Biochemist: A histidine sits just ahead of the two glycines that end our target, ubiquitin-related modifier 1 from Nosema bombycis.

The target reads: MLVKFSGASNEELNRTPLVLPNSFKKIKDLFEFLSKEHPETRESFLEVDGRVKDGTLVIVDDQDWELLGSEEYELKGEDIILISSLHGG

The starting minibinder reads: SSERERARREAKEFPRRKFRRAQRAMKNLSTKESVELVERLIRILERVERELEDPDAKRVHREVISILKKQLRALRKQLAAEEAAAGGAA

Predicted complex (target, then binder):
């Protein structure tokens, strides 16, 4: 699966999709892993416990994750895009 | 029922909330990234609108989509200008 980021303050994160195994059952399990193993995601996208920061857009293939059940959505090998709406201040 | 009323309210708030978040995100995005975001959001909202039954929620989706399409046209013009300048055309 690919996980892409946009609008991060970390430009390396914006440029380089993460290539991850399709071993996560729920999308929240993926985000908990990302927060822990890729701590650069914590500035613009994820809380320490993997919760998505308020205002972040989460796109699962071509759908908004809220339409799929948010944190409890069971992944089926989709690509994920996180887009930050945070800005300094 | 209160559950049905809550669902109708949420169906109208969804497009407005996504619009606001997209506008905020674009402050930190390149023109190309903004075009891509707006294109994706239009597709998402069009899909949701087609499946809605509540005519008020459908109308709110259409209104937001219309605004985004106008914005997309402006963004595409800006992107074309930026790409022309970057191409070093005399």
């Amino acid at each position: 699966m690919l996980v892409k980021f946009s609008g991060a303050s970390n430009e390396e994160l914006n440029r380089t999709p993460l290539v991850l195994p399709n071993s996560f059952k729920k999308i929240k399990d993926l985000f908990e892993f990302l927060s822990k193993e890729h701590p650069e995601t914590r500035e613009s996208f994820l809380e320490v416990d993997g919760r998505v920061k308020d205002g972040t857009l989460v796109i699962v293939d071509d759908q908004d994750w809220e339409l799929l059940g948010s944190e409890e959505y069971e992944l089926k090998g989709e690509d994920i895009i996180l887009i930050s709406s945070l800005h300094g201040g | 029922s209160s559950e049905r009323e809550r669902a109708r309210r949420e169906a109208k708030e969804f497009p407005r909330r996504k619009f606001r978040r997209a506008q905020r995100a674009m402050k930190n995005l390149s023109t190309k990234e903004s075009v891509e975001l707006v294109e994706r959001l239009i597709r998402i909202l069009e899909r949701v609108e087609r499946e809605l039954e509540d005519p008020d929620a459908k109308r709110v989706h259409r209104e937001v989509i219309s605004i985004l399409k106008k914005q997309l046209r402006a963004l595409r013009k800006q992107l074309a200008a930026e790409e022309a300048a970057a191409g070093g055309a005399a």

How do they meet?

Structural biologist: Two binder helices cover a site running from that histidine, H87, across hydrophobic strand residues to the target's acidic D62, D64 and E66. Every structure and outcome here is computed, with no experimental check.

Biochemist: What does A25Y do, in the binder's first helix?

Structural biologist: It is predicted to destabilize the complex. Alanine rests against the target's S85, where a tyrosine ring may lack room. The mutant has no reliable placement, so its contacts are unknown.

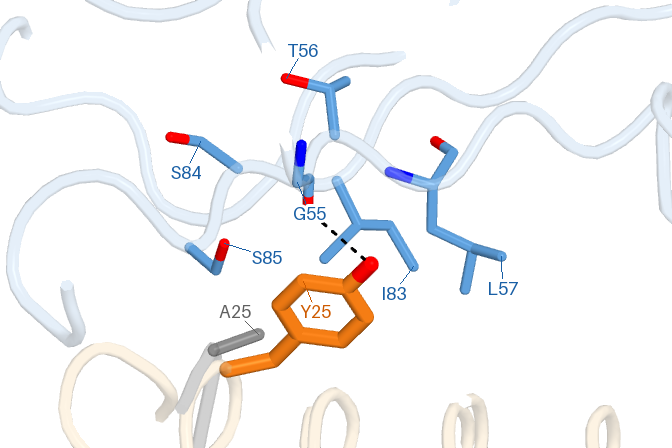
A25Y near the target's L57, I83 and S85, with the old side chain gray, the new one orange and target residues blue. Here and below, any dashes link polar atoms that lie close in one sampled model; only those that persist from model to model count as bonds in the text.

Biochemist: And R17S/K18Q, in the same helix?

Structural biologist: Predicted affinity falls, and the binding mode becomes uncertain. R17 forms a salt bridge with the target's E66, and K18 with both D64 and E66. Neutral replacements presumably leave those acids uncompensated.

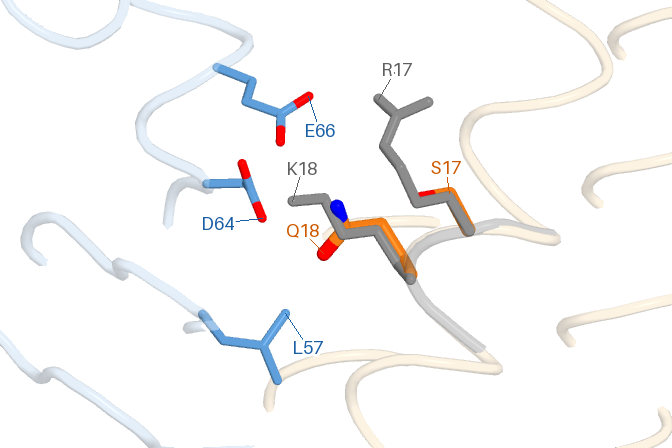
R17S/K18Q laid onto the earlier pose, beside the target's D64 and E66.

Biochemist: What about R24T/A25H?

Structural biologist: The calculation strongly disfavors it and finds no dependable arrangement. Both original residues touch the target's S85. Histidine may crowd it, while threonine is shorter than arginine and less suited to a helix; either could be responsible.

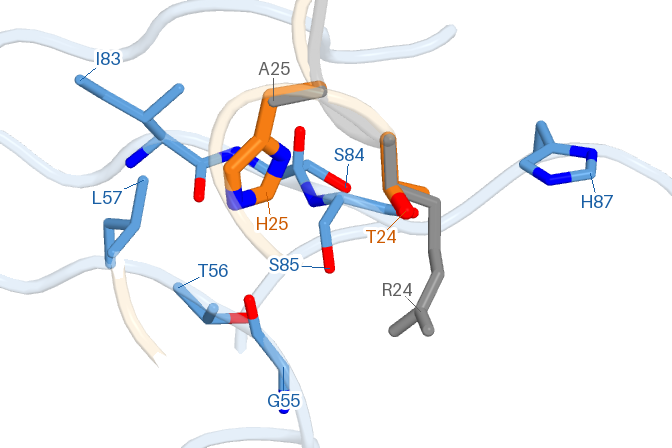
R24T/A25H on the earlier pose, near the target's S85 and H87.

Biochemist: A90Q, at the binder's tail?

Structural biologist: Predicted affinity is essentially unchanged. Neither residue makes lasting contact with the target, and the starting sequence remains the working design.

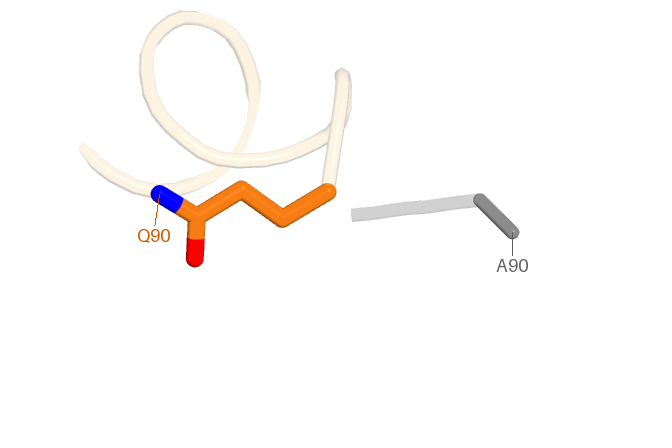
A90Q with the old binder laid onto the new pose and no target residue close enough to draw.

Biochemist: How does R47L fare, in the second helix?

Structural biologist: It is a much poorer predicted binder, with no trustworthy pose. Arginine donates a hydrogen bond to the backbone of the target's D62, which a leucine side chain cannot do.

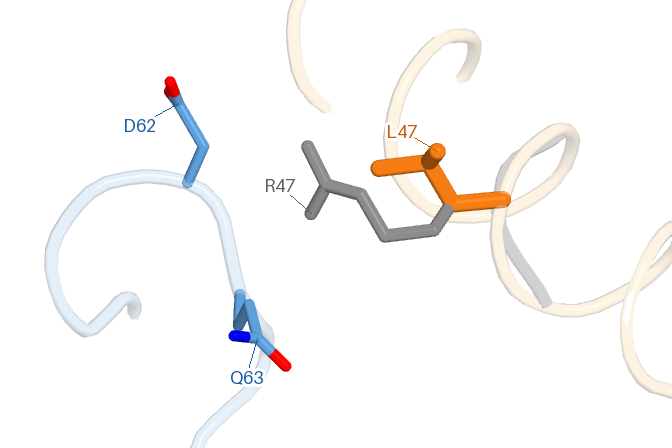
R47L on the earlier pose, beside the target's D62 and Q63.

Biochemist: R43Q/V48P, along that helix?

Structural biologist: The pair is predicted to destabilize the complex. R43 pairs with the target's D62, and V48 touches its L67. The new geometry is unresolved, but glutamine gives up the charge and proline may distort the helix.

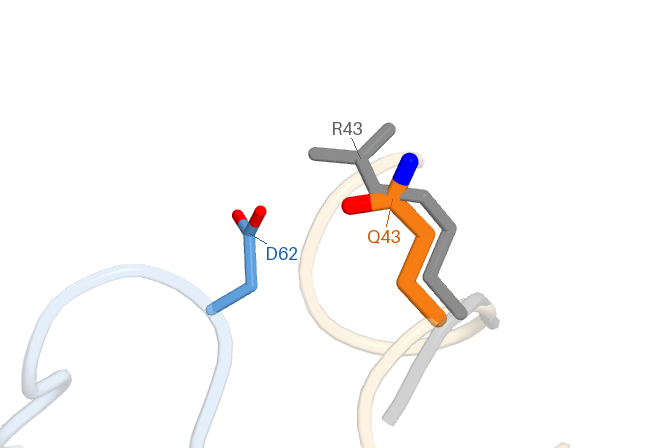
R43Q on the earlier pose, with the target's D62.

Biochemist: What happens with E10L/A25M?

Structural biologist: Predicted affinity drops, without a clear pose. E10 lies near the target's E66, so leucine should remove a repulsion, but methionine adds bulk by the target's S85. This mutant cannot separate the two effects.

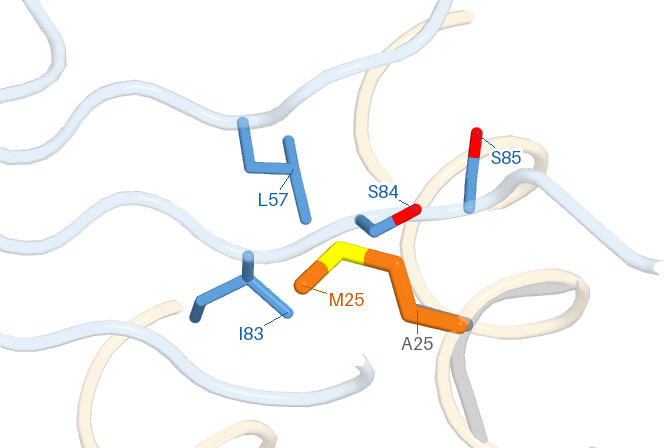
A25M on the earlier pose, near the target's L57, I83 and S85.

Biochemist: And R47E?

Structural biologist: It is disfavored by the calculation, and its placement is doubtful. Glutamate cannot donate arginine's hydrogen bond to the target's D62 backbone, and it brings negative charge to an acidic loop.

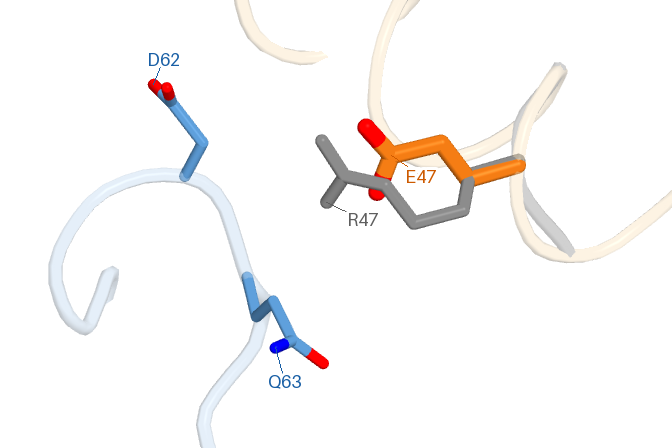
R47E on the earlier pose, next to the target's D62 and Q63.

Biochemist: R47M, then?

Structural biologist: That is a poorer predicted binder, again with no settled pose. Methionine is long and flexible like arginine but has no donor for the target's D62, suggesting that reach alone is insufficient.

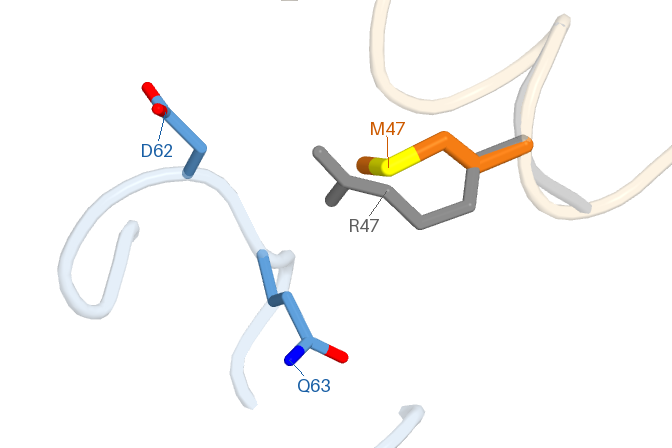
R47M on the earlier pose, alongside the target's D62 and Q63.

Biochemist: What of R24Q/I44H, one in each of those helices?

Structural biologist: Predicted affinity declines. R24 leans on the target's S85, and I44 on its Q63. A polar ring may fit less well than isoleucine, but with two mutations and no credible pose, that is conjecture.

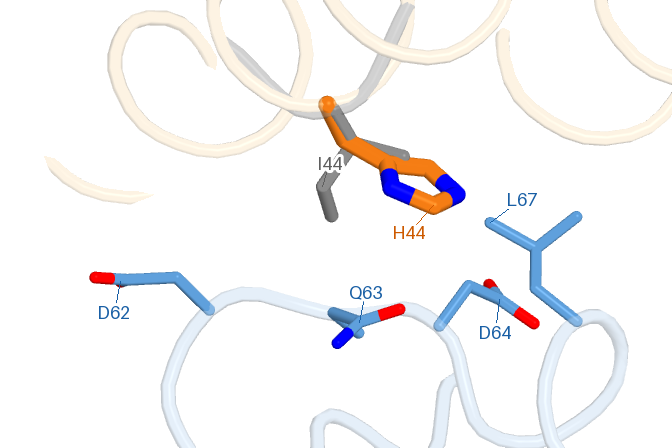
I44H on the earlier pose, with the target's D62, Q63, D64 and L67.

Biochemist: F14T/L29F, in the first helix and the following loop?

Structural biologist: It is predicted to destabilize the complex severely, leaving the docking uncertain. F14 covers the target's D64 and L67, while L29 meets its S6. Threonine would cover far less, and phenylalanine might crowd the serine.

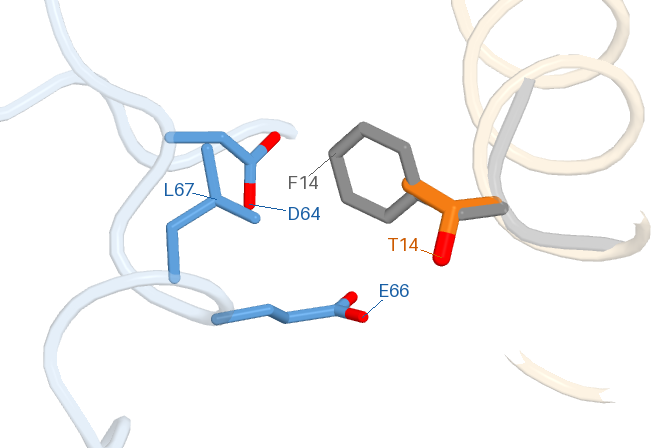
F14T on the earlier pose, near the target's D64, E66 and L67.

Biochemist: And A25M alone?

Structural biologist: The calculation disfavors it, so the earlier double mutant's loss need not involve E10L. No firm pose emerges, but tyrosine, histidine and methionine together suggest little room against the target's S85.

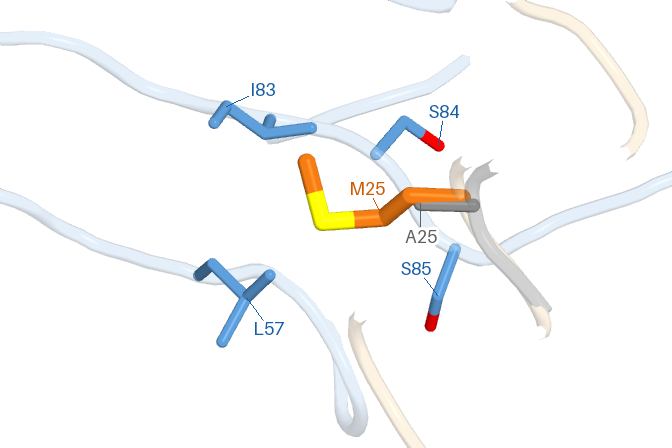
A25M on the earlier pose, beside the target's I83, S84 and S85.

Biochemist: How about R21E/R47M?

Structural biologist: It is a poorer predicted binder whose position is unclear. R21, in the first helix, bridges the target's D54 and E66 and touches G55 and L57. Glutamate could repel those acids, but R47M, which removes the donor to the target's D62, is already disfavored alone.

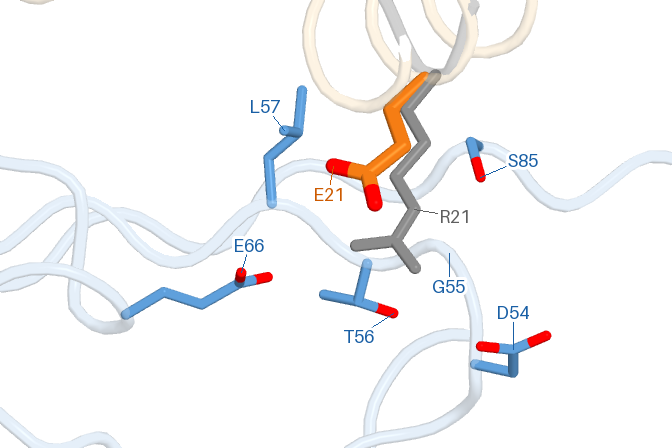
R21E on the earlier pose, with the target's D54, G55, L57 and E66.

Biochemist: What does F14M do?

Structural biologist: Predicted affinity falls sharply, and no convincing pose remains. Methionine is still hydrophobic, so I infer that the broad, rigid ring matters against the target's D64 and L67.

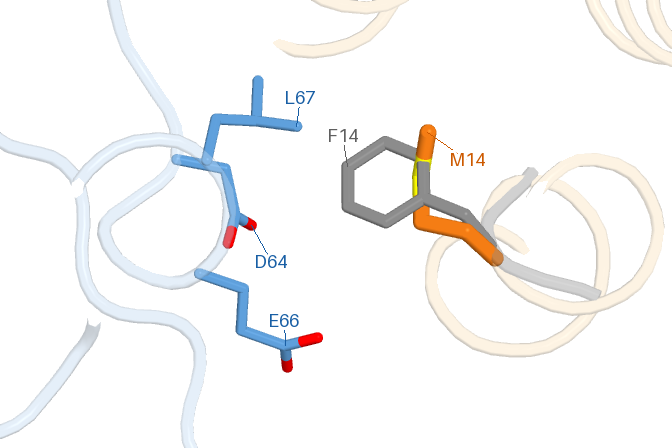
F14M on the earlier pose, by the target's D64, E66 and L67.

Biochemist: L37I/R47I, both in the second helix?

Structural biologist: This mutant is heavily disfavored by the calculation and cannot be placed reliably. L37 only grazes the target's L57 and I83. Isoleucine at 47 cannot hydrogen-bond to the target's D62, a plausible cause, though L37I may contribute. The working design is still unmutated.

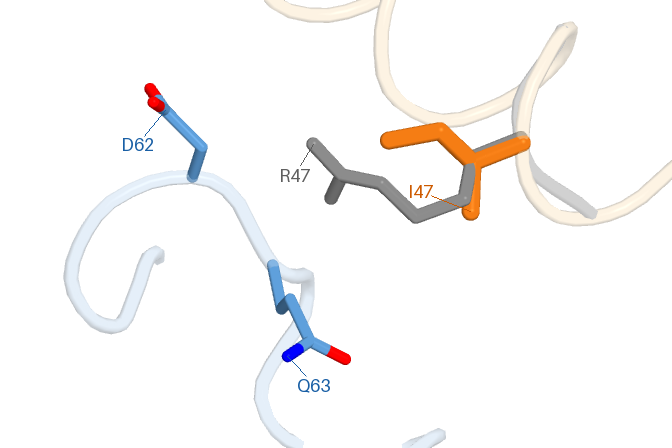
R47I on the earlier pose, near the target's D62 and Q63.

Biochemist: And I67K, in the binder's third helix?

Structural biologist: It is predicted to stabilize the complex greatly, and becomes the working design. Neither residue has a steady target contact. Elsewhere, the binder's L37 settles against the target's L57, R40 meets I59, and R47 gains a salt bridge with D62. Lysine might shift the helices or complement the acidic surface from afar, but the contacts don't establish why.

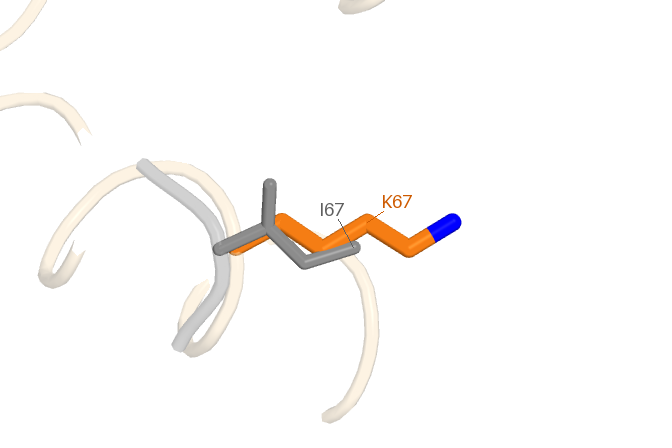
I67K, with no target residue close enough to draw.

Biochemist: What does R21N/R73P do on that background?

Structural biologist: Predicted affinity rises, and both mutations are kept. N21 still touches the target's G55 and L57 but loses the salt bridges to D54 and E66. Position 73, in the third helix, has no stable target contact before or after. Meanwhile the binder's F14 reaches the target's E66, K27 meets G88, and N28 hydrogen-bonds to the G7 backbone. A smaller residue at 21 or a proline bend might reseat the binder; neither mutation can be credited alone.

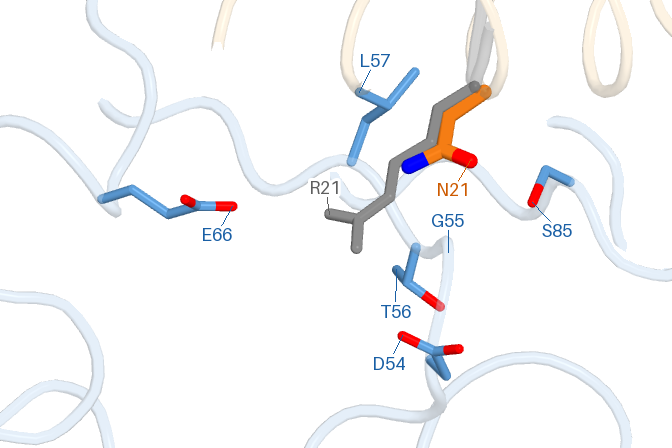
R21N with the target's D54, G55, L57 and E66.

Biochemist: Which design is best overall?

Structural biologist: R21N/I67K/R73P, a far better predicted binder than the start, with a confidently modelled interface.

Its sequence is: SSERERARREAKEFPRRKFRNAQRAMKNLSTKESVELVERLIRILERVERELEDPDAKRVHREVISKLKKQLPALRKQLAAEEAAAGGAA

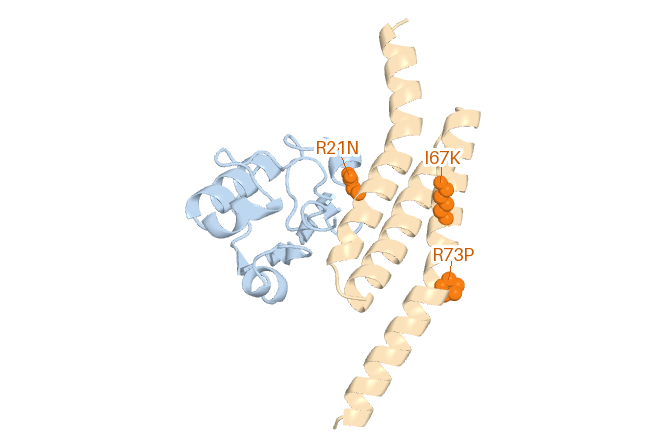
The final complex, with the target pale blue, the binder pale orange and side chains that differ from the start as orange spheres.

Biochemist: So what does this target want?

Structural biologist: The predictions favor positive side chains facing its acids: the binder's R17 and K18 at the target's D64 and E66, and R40, R43 and R47 around D62. They favor an aromatic ring at binder position 14 and a small residue at 25. In the final model, the binder's hydrophobic L29, L37, I44 and V48 cover the target's I83, L57, Q63 and L67 respectively, while N28 and E33 hydrogen-bond to its G7 and S6.

Not every salt bridge is needed, since neutral N21 is accommodated alongside P73, and lysine is favored at binder position 67, away from the interface. The predictions argue against bulk at 25, losing the ring at 14, neutralizing 17 and 18 together, and replacing R47 with a hydrophobic or acidic side chain.